# Side-chain substitutions in a minibinder against a MarR family regulator

The target was a MarR family DNA-binding transcriptional regulator from Alphaproteobacteria.

Target sequence: MSADDSDKVKEAMHRLFWVVEEVRRQYPRMELGQLAILLSVLAEPGMWARDLTGKVKLKKSALSRNVKALSNLSYLMDEEGNRREGLDLITQIPDALDQRAYLLTPTEKGRDLAERLAALMR

Starting binder: MKKFKSKIFKKINGELLEELVKNGKISPEVKKKMMKKFLKIQKKIIKEIGKLTEEEKKKYEKITRYIRILLAPNADPDQIKYYVNLLKELIQ

The two are predicted to dock like this:
Amino acid sequence: MSADDSDKVKEAMHRLFWVVEEVRRQYPRMELGQLAILLSVLAEPGMWARDLTGKVKLKKSALSRNVKALSNLSYLMDEEGNRREGLDLITQIPDALDQRAYLLTPTEKGRDLAERLAALMR
Amino acid sequence: MKKFKSKIFKKINGELLEELVKNGKISPEVKKKMMKKFLKIQKKIIKEIGKLTEEEKKKYEKITRYIRILLAPNADPDQIKYYVNLLKELIQ
């Protein structure tokens, strides 16, 4: 590995550090699995939820819990019917052609975060 | 790429995007008309799927996802604006 390649790796690690710290500062309880889901949806808006299991290597139950945690509370209730706190960074939309399928889309809040993270990666 | 592929993408831009941008909020009647047009376009693409490059297949997959969101129940104006802009960038 040349000295230039080593400096590029160090520079990439510095940018990733600031990205992680921006997420941790604003969302201190976000788990790495949740961040991976969020980044996947930001990179591929409108992806089918079923396709996410292969991409992030999560079981359906773990995916469902993490998608709910990233979502708006108005779509989510706990088992007692109480409103659950969510981050409102993504939302689920029923597929217009297949009512049994859901698409994942970022909210405006999620897109604003994406812009901040992208700026840190420049 | 082939004329069939370019013509199909132009139809999406001209027939679906103009209606969505003009209305901002999609009535059930407009949604039904646009769904029929989208399904006809899908049939043509499926007949020729084996001739598409991997780049063209990825482009079609994105178009399909974006249109399904735009035609979904309760699509709000923020989501409509976002996905119309994504479609414009993708087609142009």

All structures and effects on binding here were computed rather than measured, with each verdict reflecting how a structure prediction model judged the interface.

## The helices facing the target's strands and loops

The first mutant, F38V+D78E, ranked lower than the starting design, which remained the reference. V38 still lay against target L97, but E78 lost the salt bridge that D78 had made with target R111, and binder Q79 lost its hydrogen bonds to target T105 and P106. The longer acid may have fitted poorly, though its effect was not separated from the valine's.

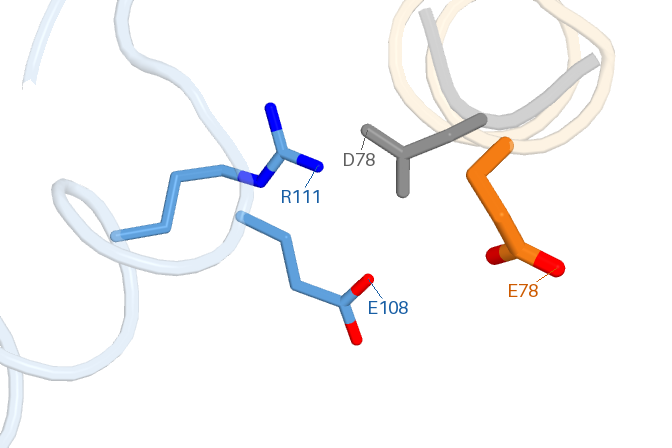
D78E beside target E108 and R111, with the old side chain in gray, the new one in orange and target residues in blue. In every panel, a dashed line is a polar contact in that particular model; only those that persist from model to model count as bonds in the text.

R65H+Y83I left predicted binding about unchanged and was not kept. Histidine traded the salt bridge with target E44 for a hydrogen bond to the G46 backbone, while staying against W48. Isoleucine gave up the tyrosine's hydrogen bonds to target G46 and T105, so these were either dispensable or compensated for.

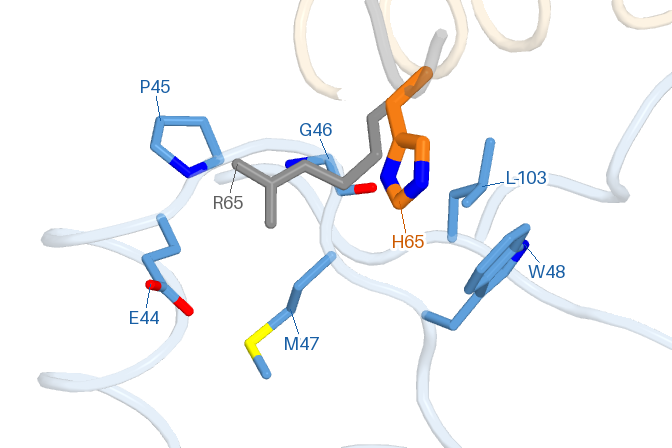
R65H among target E44, G46 and W48.

With I69Y+L71Q, the modelled interface deteriorated sharply. Binder I69 had rested on target G46 and L103, and L71 had only grazed target A96. The mutant could not be placed reliably, so crowding by the bulkier tyrosine was only one possible explanation.

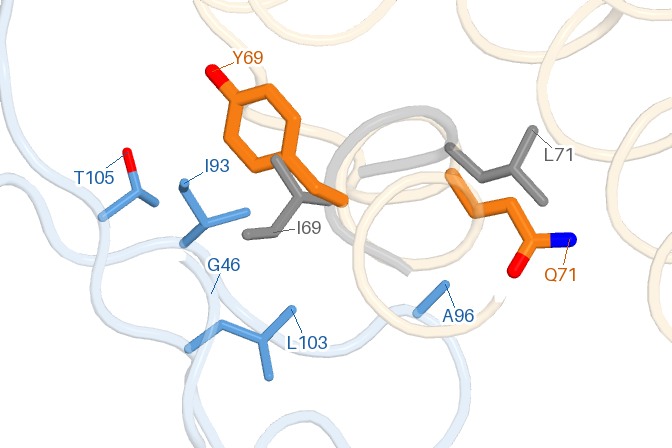
I69Y and L71Q near target G46, A96 and L103.

M34F+Y82F ranked about level with the reference, which stayed in place. Neither side chain at binder position 34 made lasting contact. F82 kept the ring against target P45 and R111, though not P106, suggesting that the tyrosine hydroxyl contributed little.

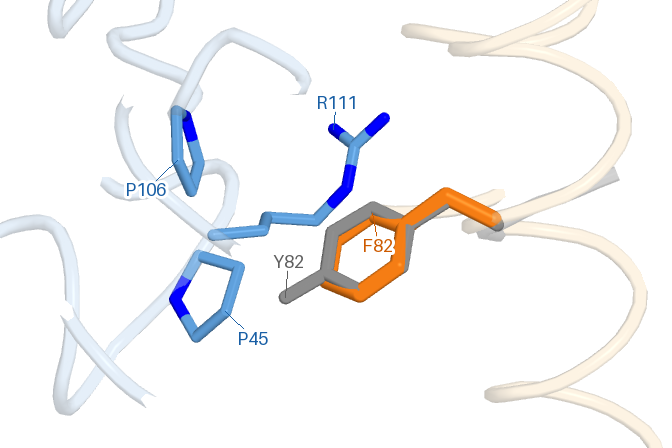
Y82F with target P45, P106 and R111.

## Around the target's D95 loop and P45

F38L+R68Y was far less likely to bind, by the model, and had no dependable docked structure. Binder F38 had touched target L97, while R68 had lain against target W48 and L97 and formed a salt bridge with D95. Tyrosine could offer packing surface but no positive charge, a plausible cause of the drop.

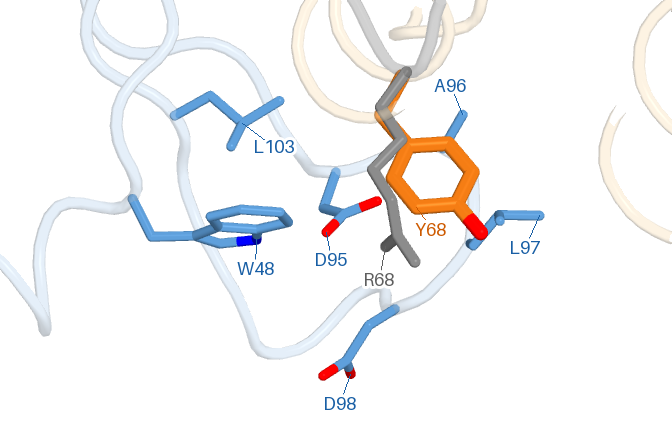
R68Y overlaid on the reference pose, with target W48, D95 and L97.

A72S+I91L improved predicted binding and became the reference. Binder A72, in a loop, had merely brushed the target, whereas serine formed a hydrogen bond to the backbone of target P94. Nearby, binder N74 settled against P94 and binder Q79 against target I93. Position 91 had no steady contact before or after, making the small added hydroxyl the likelier contributor, although it was never tested alone.

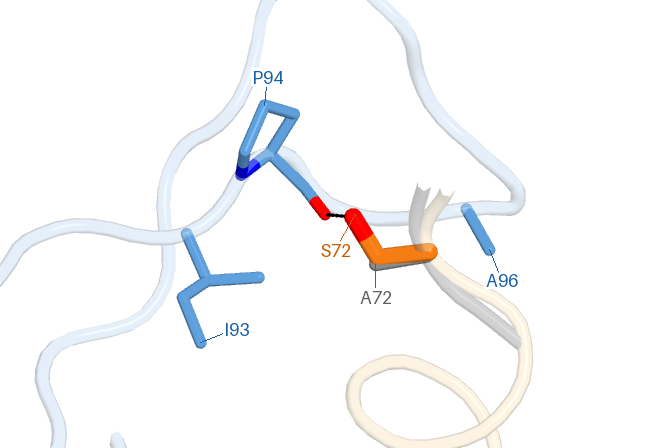
A72S beside target I93, P94 and A96.

K62F+R68L ranked far lower, with no trustworthy placement on the target. Binder K62 had hardly reached target E44, but R68 had held the D95 salt bridge and, in this reference, a backbone-to-backbone hydrogen bond with target A96. A short hydrocarbon probably could not replace arginine's reach and charge.

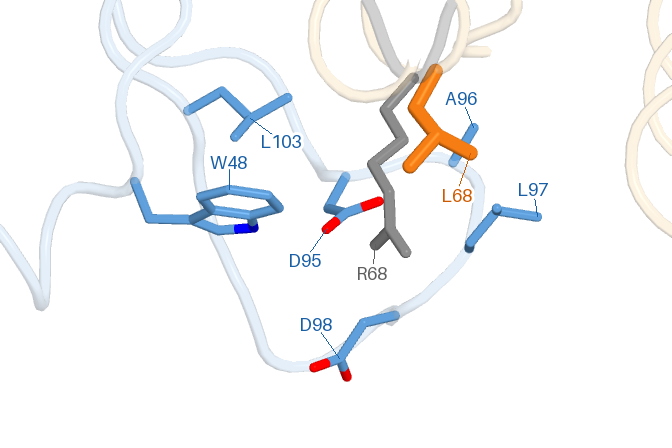
R68L superimposed on the reference pose near target W48, D95 and A96.

N13A+Y82F was a better predicted binder, and both substitutions were carried forward. F82 covered target P45, P106 and R111 as tyrosine had, position 13 stayed out of steady contact, and binder R65 gained packing against target E44. Since Y82F had made no clear difference alongside M34F, these contacts did not settle where the gain came from.

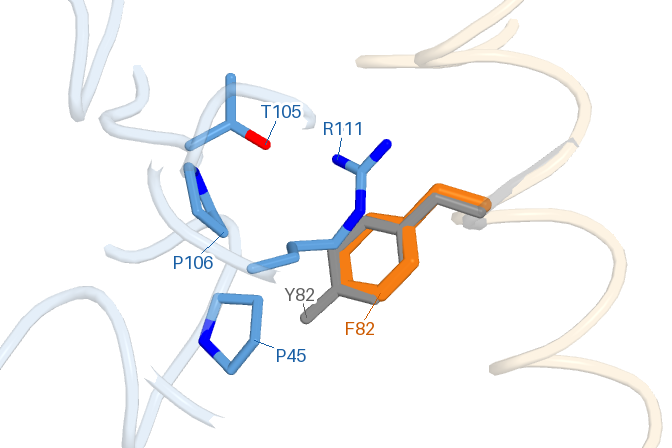
Y82F among target P45, T105, P106 and R111.

For Y66E+L86V, predicted binding was greatly reduced and the binding mode became uncertain. Binder L86 had rested on target P45, with Y66 at its fringe. Valine may have been too short to cover the proline, and glutamate may have been repelled by target E44 next to it.

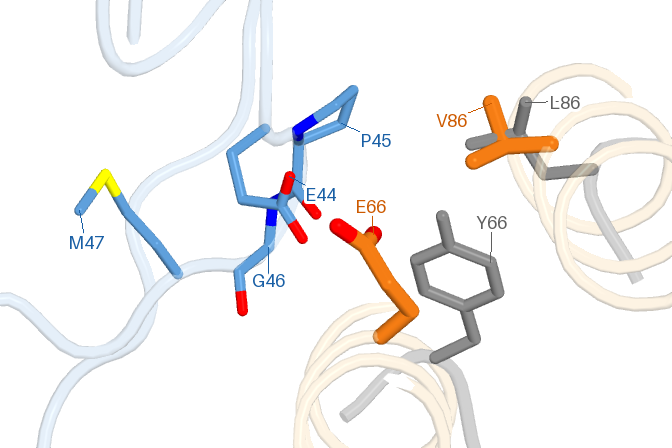
L86V and Y66E laid onto the reference pose by target E44 and P45.

## The target's strand surface and its rim

F38Y+I69F made a much poorer predicted binder. F69 kept the isoleucine's contacts with target I93 and L103 and added T105, but Y38 scarcely reached target L97, and binder R65 lost its hold on target G46 and W48. Together with the I69Y mutant, this suggested that an aromatic ring at 69 displaced its neighbours, though both mutants carried a second change.

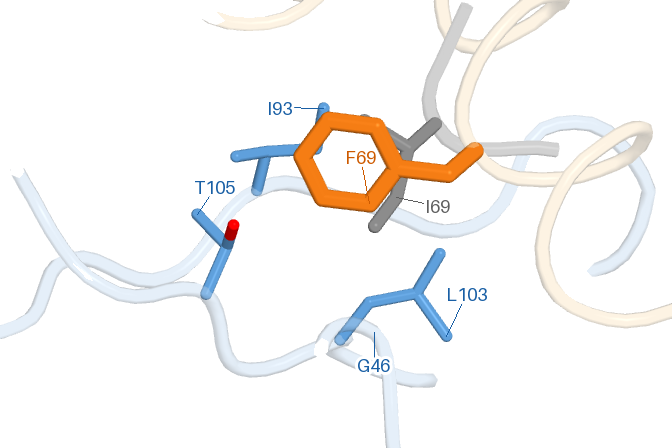
I69F facing target I93, L103 and T105.

R68G+Q79D ranked far below the reference, and the model could not dock it with confidence. Glycine removed the side chain that paired with target D95 and may have loosened the helix. Binder Q79 had hydrogen-bonded to target T105 and the P106 backbone, and aspartate, shorter and lacking an amide donor, was unlikely to do the same.

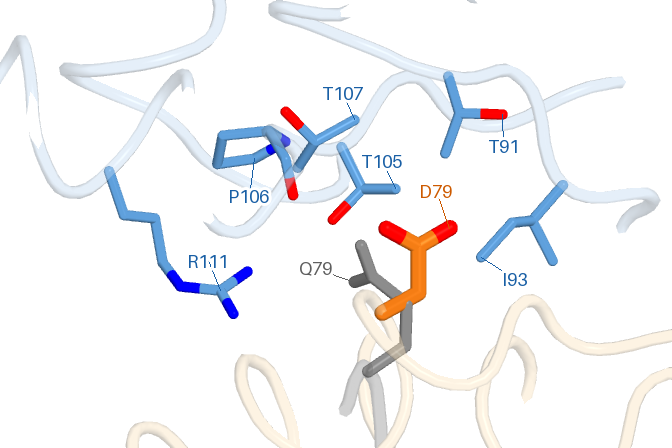
Q79D overlaid on the reference pose, with target I93, T105 and P106.

R65V+R68H sharply reduced predicted binding, leaving no reliable complex to inspect. The two arginines had both touched target W48 while pairing with target E44 and D95, respectively. Mostly neutral histidine had been tolerated at 65 in an earlier pair, but that did not mean it could serve at 68.

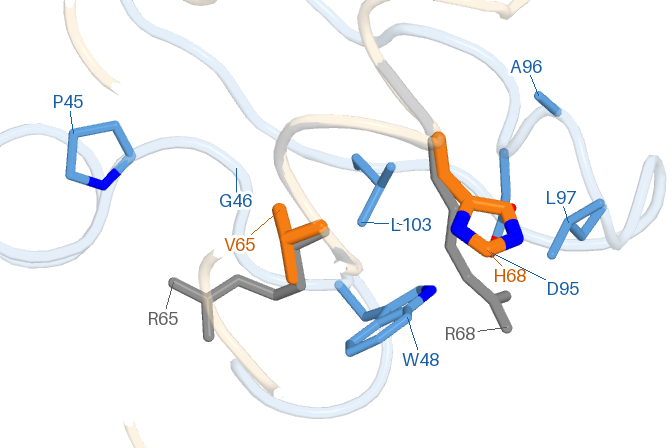
R65V and R68H placed on the reference pose around target W48 and D95.

After N74P+Y83F, the modelled interface deteriorated badly. F83 retained the ring's packing but lost the hydrogen bonds to target G46 and T105, proline gave up the contact with target P94, and binder R65 slipped off target W48. The Y83I mutant had shed the same hydrogen bonds without a net penalty, so a proline-induced change in the loop may have mattered more.

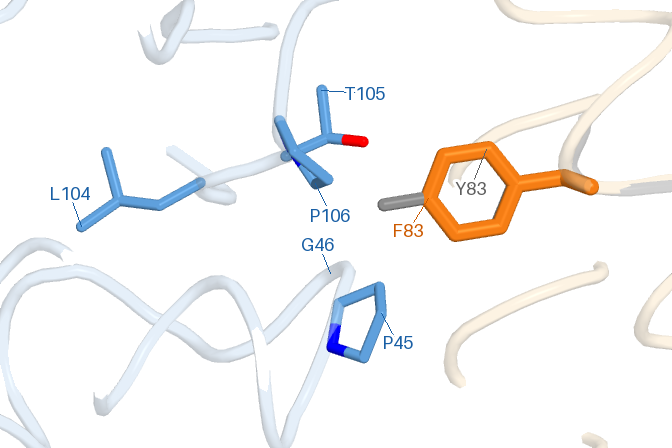
Y83F beside target P45, G46 and T105.

R68E+L86M was much less likely to bind, by the model, which found no convincing arrangement for it. Reversing the charge at 68 would have set an acid against target D95. That seemed a larger disturbance than exchanging one hydrophobic side chain for another over target P45.

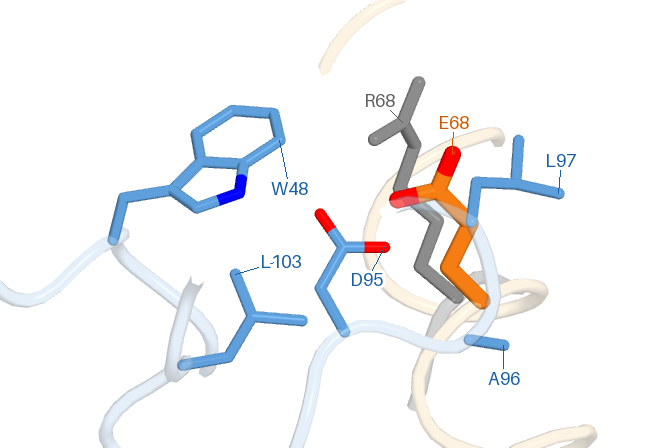
R68E superimposed on the reference pose near target W48, D95 and L97.

Y66L+L86R ranked far lower, and its position on the target was unresolved. Like Y66E+L86V, it altered both of these binder residues near target P45. A charged arginine probably suited the proline ring less than leucine did, but losing Y66 could also have explained both results.

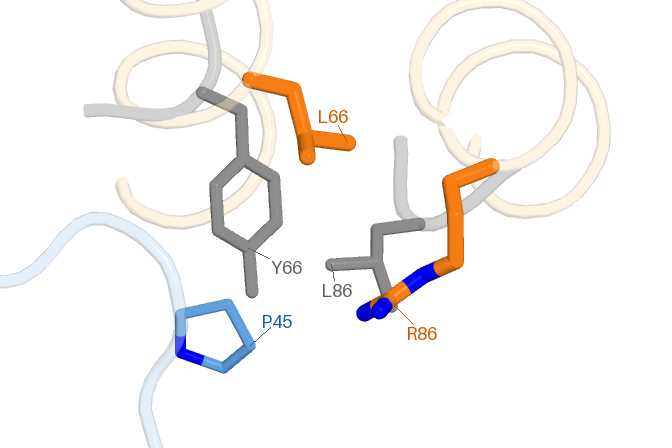
L86R and Y66L with target P45.

R65K+R68E proved a far poorer predicted binder, with no well-defined pose. Lysine preserved a positive charge for target E44, but glutamate again put a like charge where target D95's partner had been. Every mutant that replaced R68 had fallen steeply, whatever accompanied it, which strongly implicated that arginine.

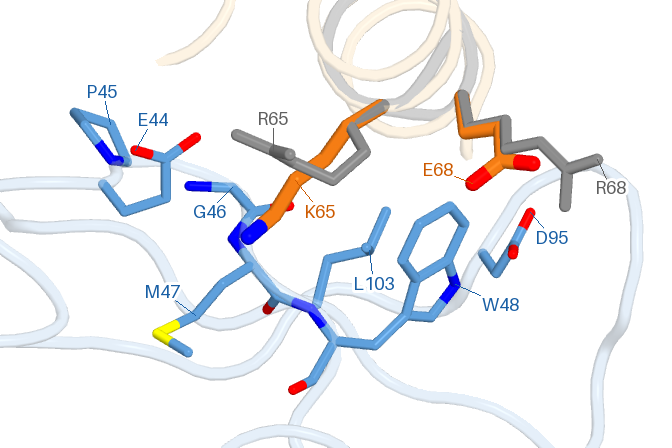
R65K and R68E laid onto the reference pose by target E44, W48 and D95.

## The edges near target P94 and R111

T64D+N74E ranked higher and became the new reference. Binder T64 had only skimmed target W48 and D64 made no steady contact, while E74 lay against target P94 much as asparagine had. The contacts did not explain the improvement.

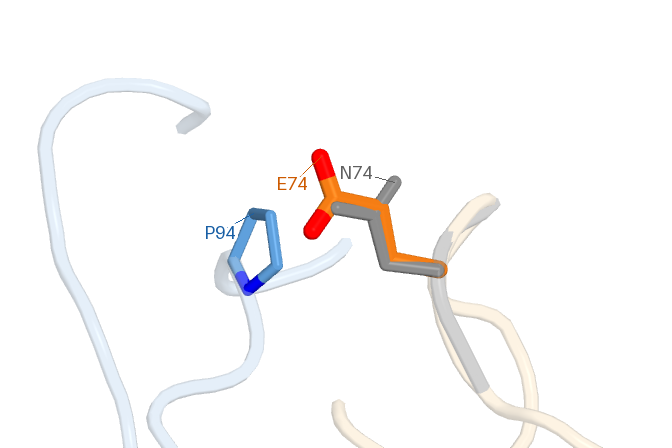
N74E next to target P94.

With R65M+D78G, predicted binding was reduced. Methionine still covered target W48 but could not form the E44 salt bridge. Glycine relieved the close approach to the like-charged target E108, at the cost of the bridge to R111. Losing the ion pairs apparently outweighed that relief.

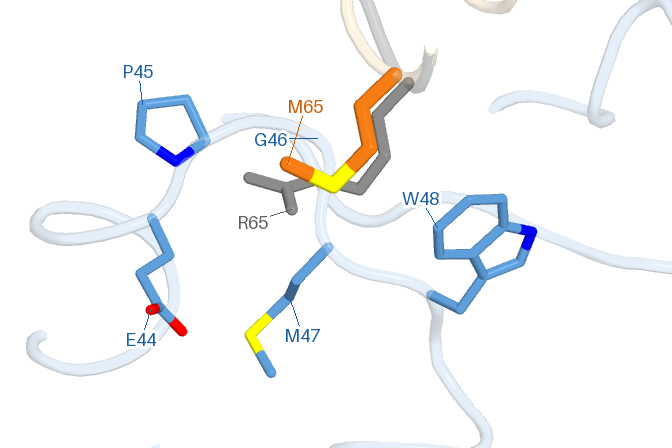
R65M among target E44, G46 and W48.

Q42Y+F82M was less likely to bind, by the model. Y42 gained packing against target L97 and M82 reached the same target residues as phenylalanine, but binder L86 came away from target P45. A flexible chain at 82 may have supported this patch less well than a rigid ring, although Y42 could have shared responsibility.

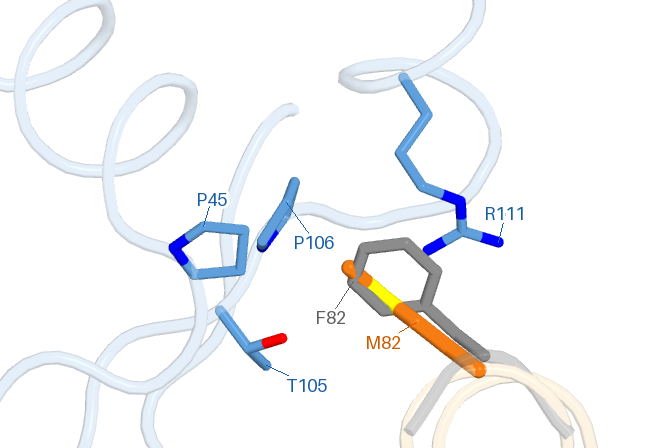
F82M beside target P45, P106 and R111.

## The interface as a whole

The best design carried N13A+T64D+A72S+N74E+Y82F+I91L. It ranked far higher than the start and had a confidently predicted interface.

Final binder: MKKFKSKIFKKIAGELLEELVKNGKISPEVKKKMMKKFLKIQKKIIKEIGKLTEEEKKKYEKIDRYIRILLSPEADPDQIKFYVNLLKELLQ

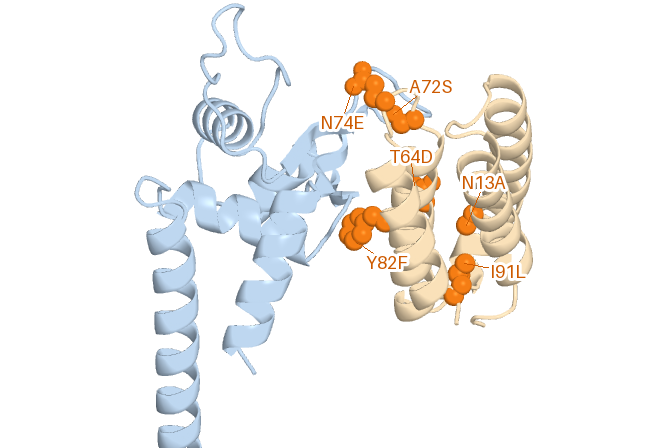
The final complex, with the target in pale blue, the binder in pale orange and side chains that differ from the start as orange spheres.

Above all, the predictions favored arginine at binder position 68, pairing with target D95 and lying against W48 and L97. Around it they favored isoleucine at 69 on target I93 and L103, serine at 72 bonded to the target P94 backbone, and glutamine at 79 reaching target T105 and P106. Hydrophobic binder residues M35, F38 and L39 covered target L97, while an aromatic ring at 82, Y83 and L86 covered target P45. Binder R65 and D78 supplied flanking salt bridges, although positions 65 and 83 showed some tolerance.

Because the substitutions came in pairs, these preferences remained inferences. The predictions argued against replacing R68, putting an aromatic ring at 69 or proline at 74, changing Y66 and L86 together, or giving up the salt bridge to target R111.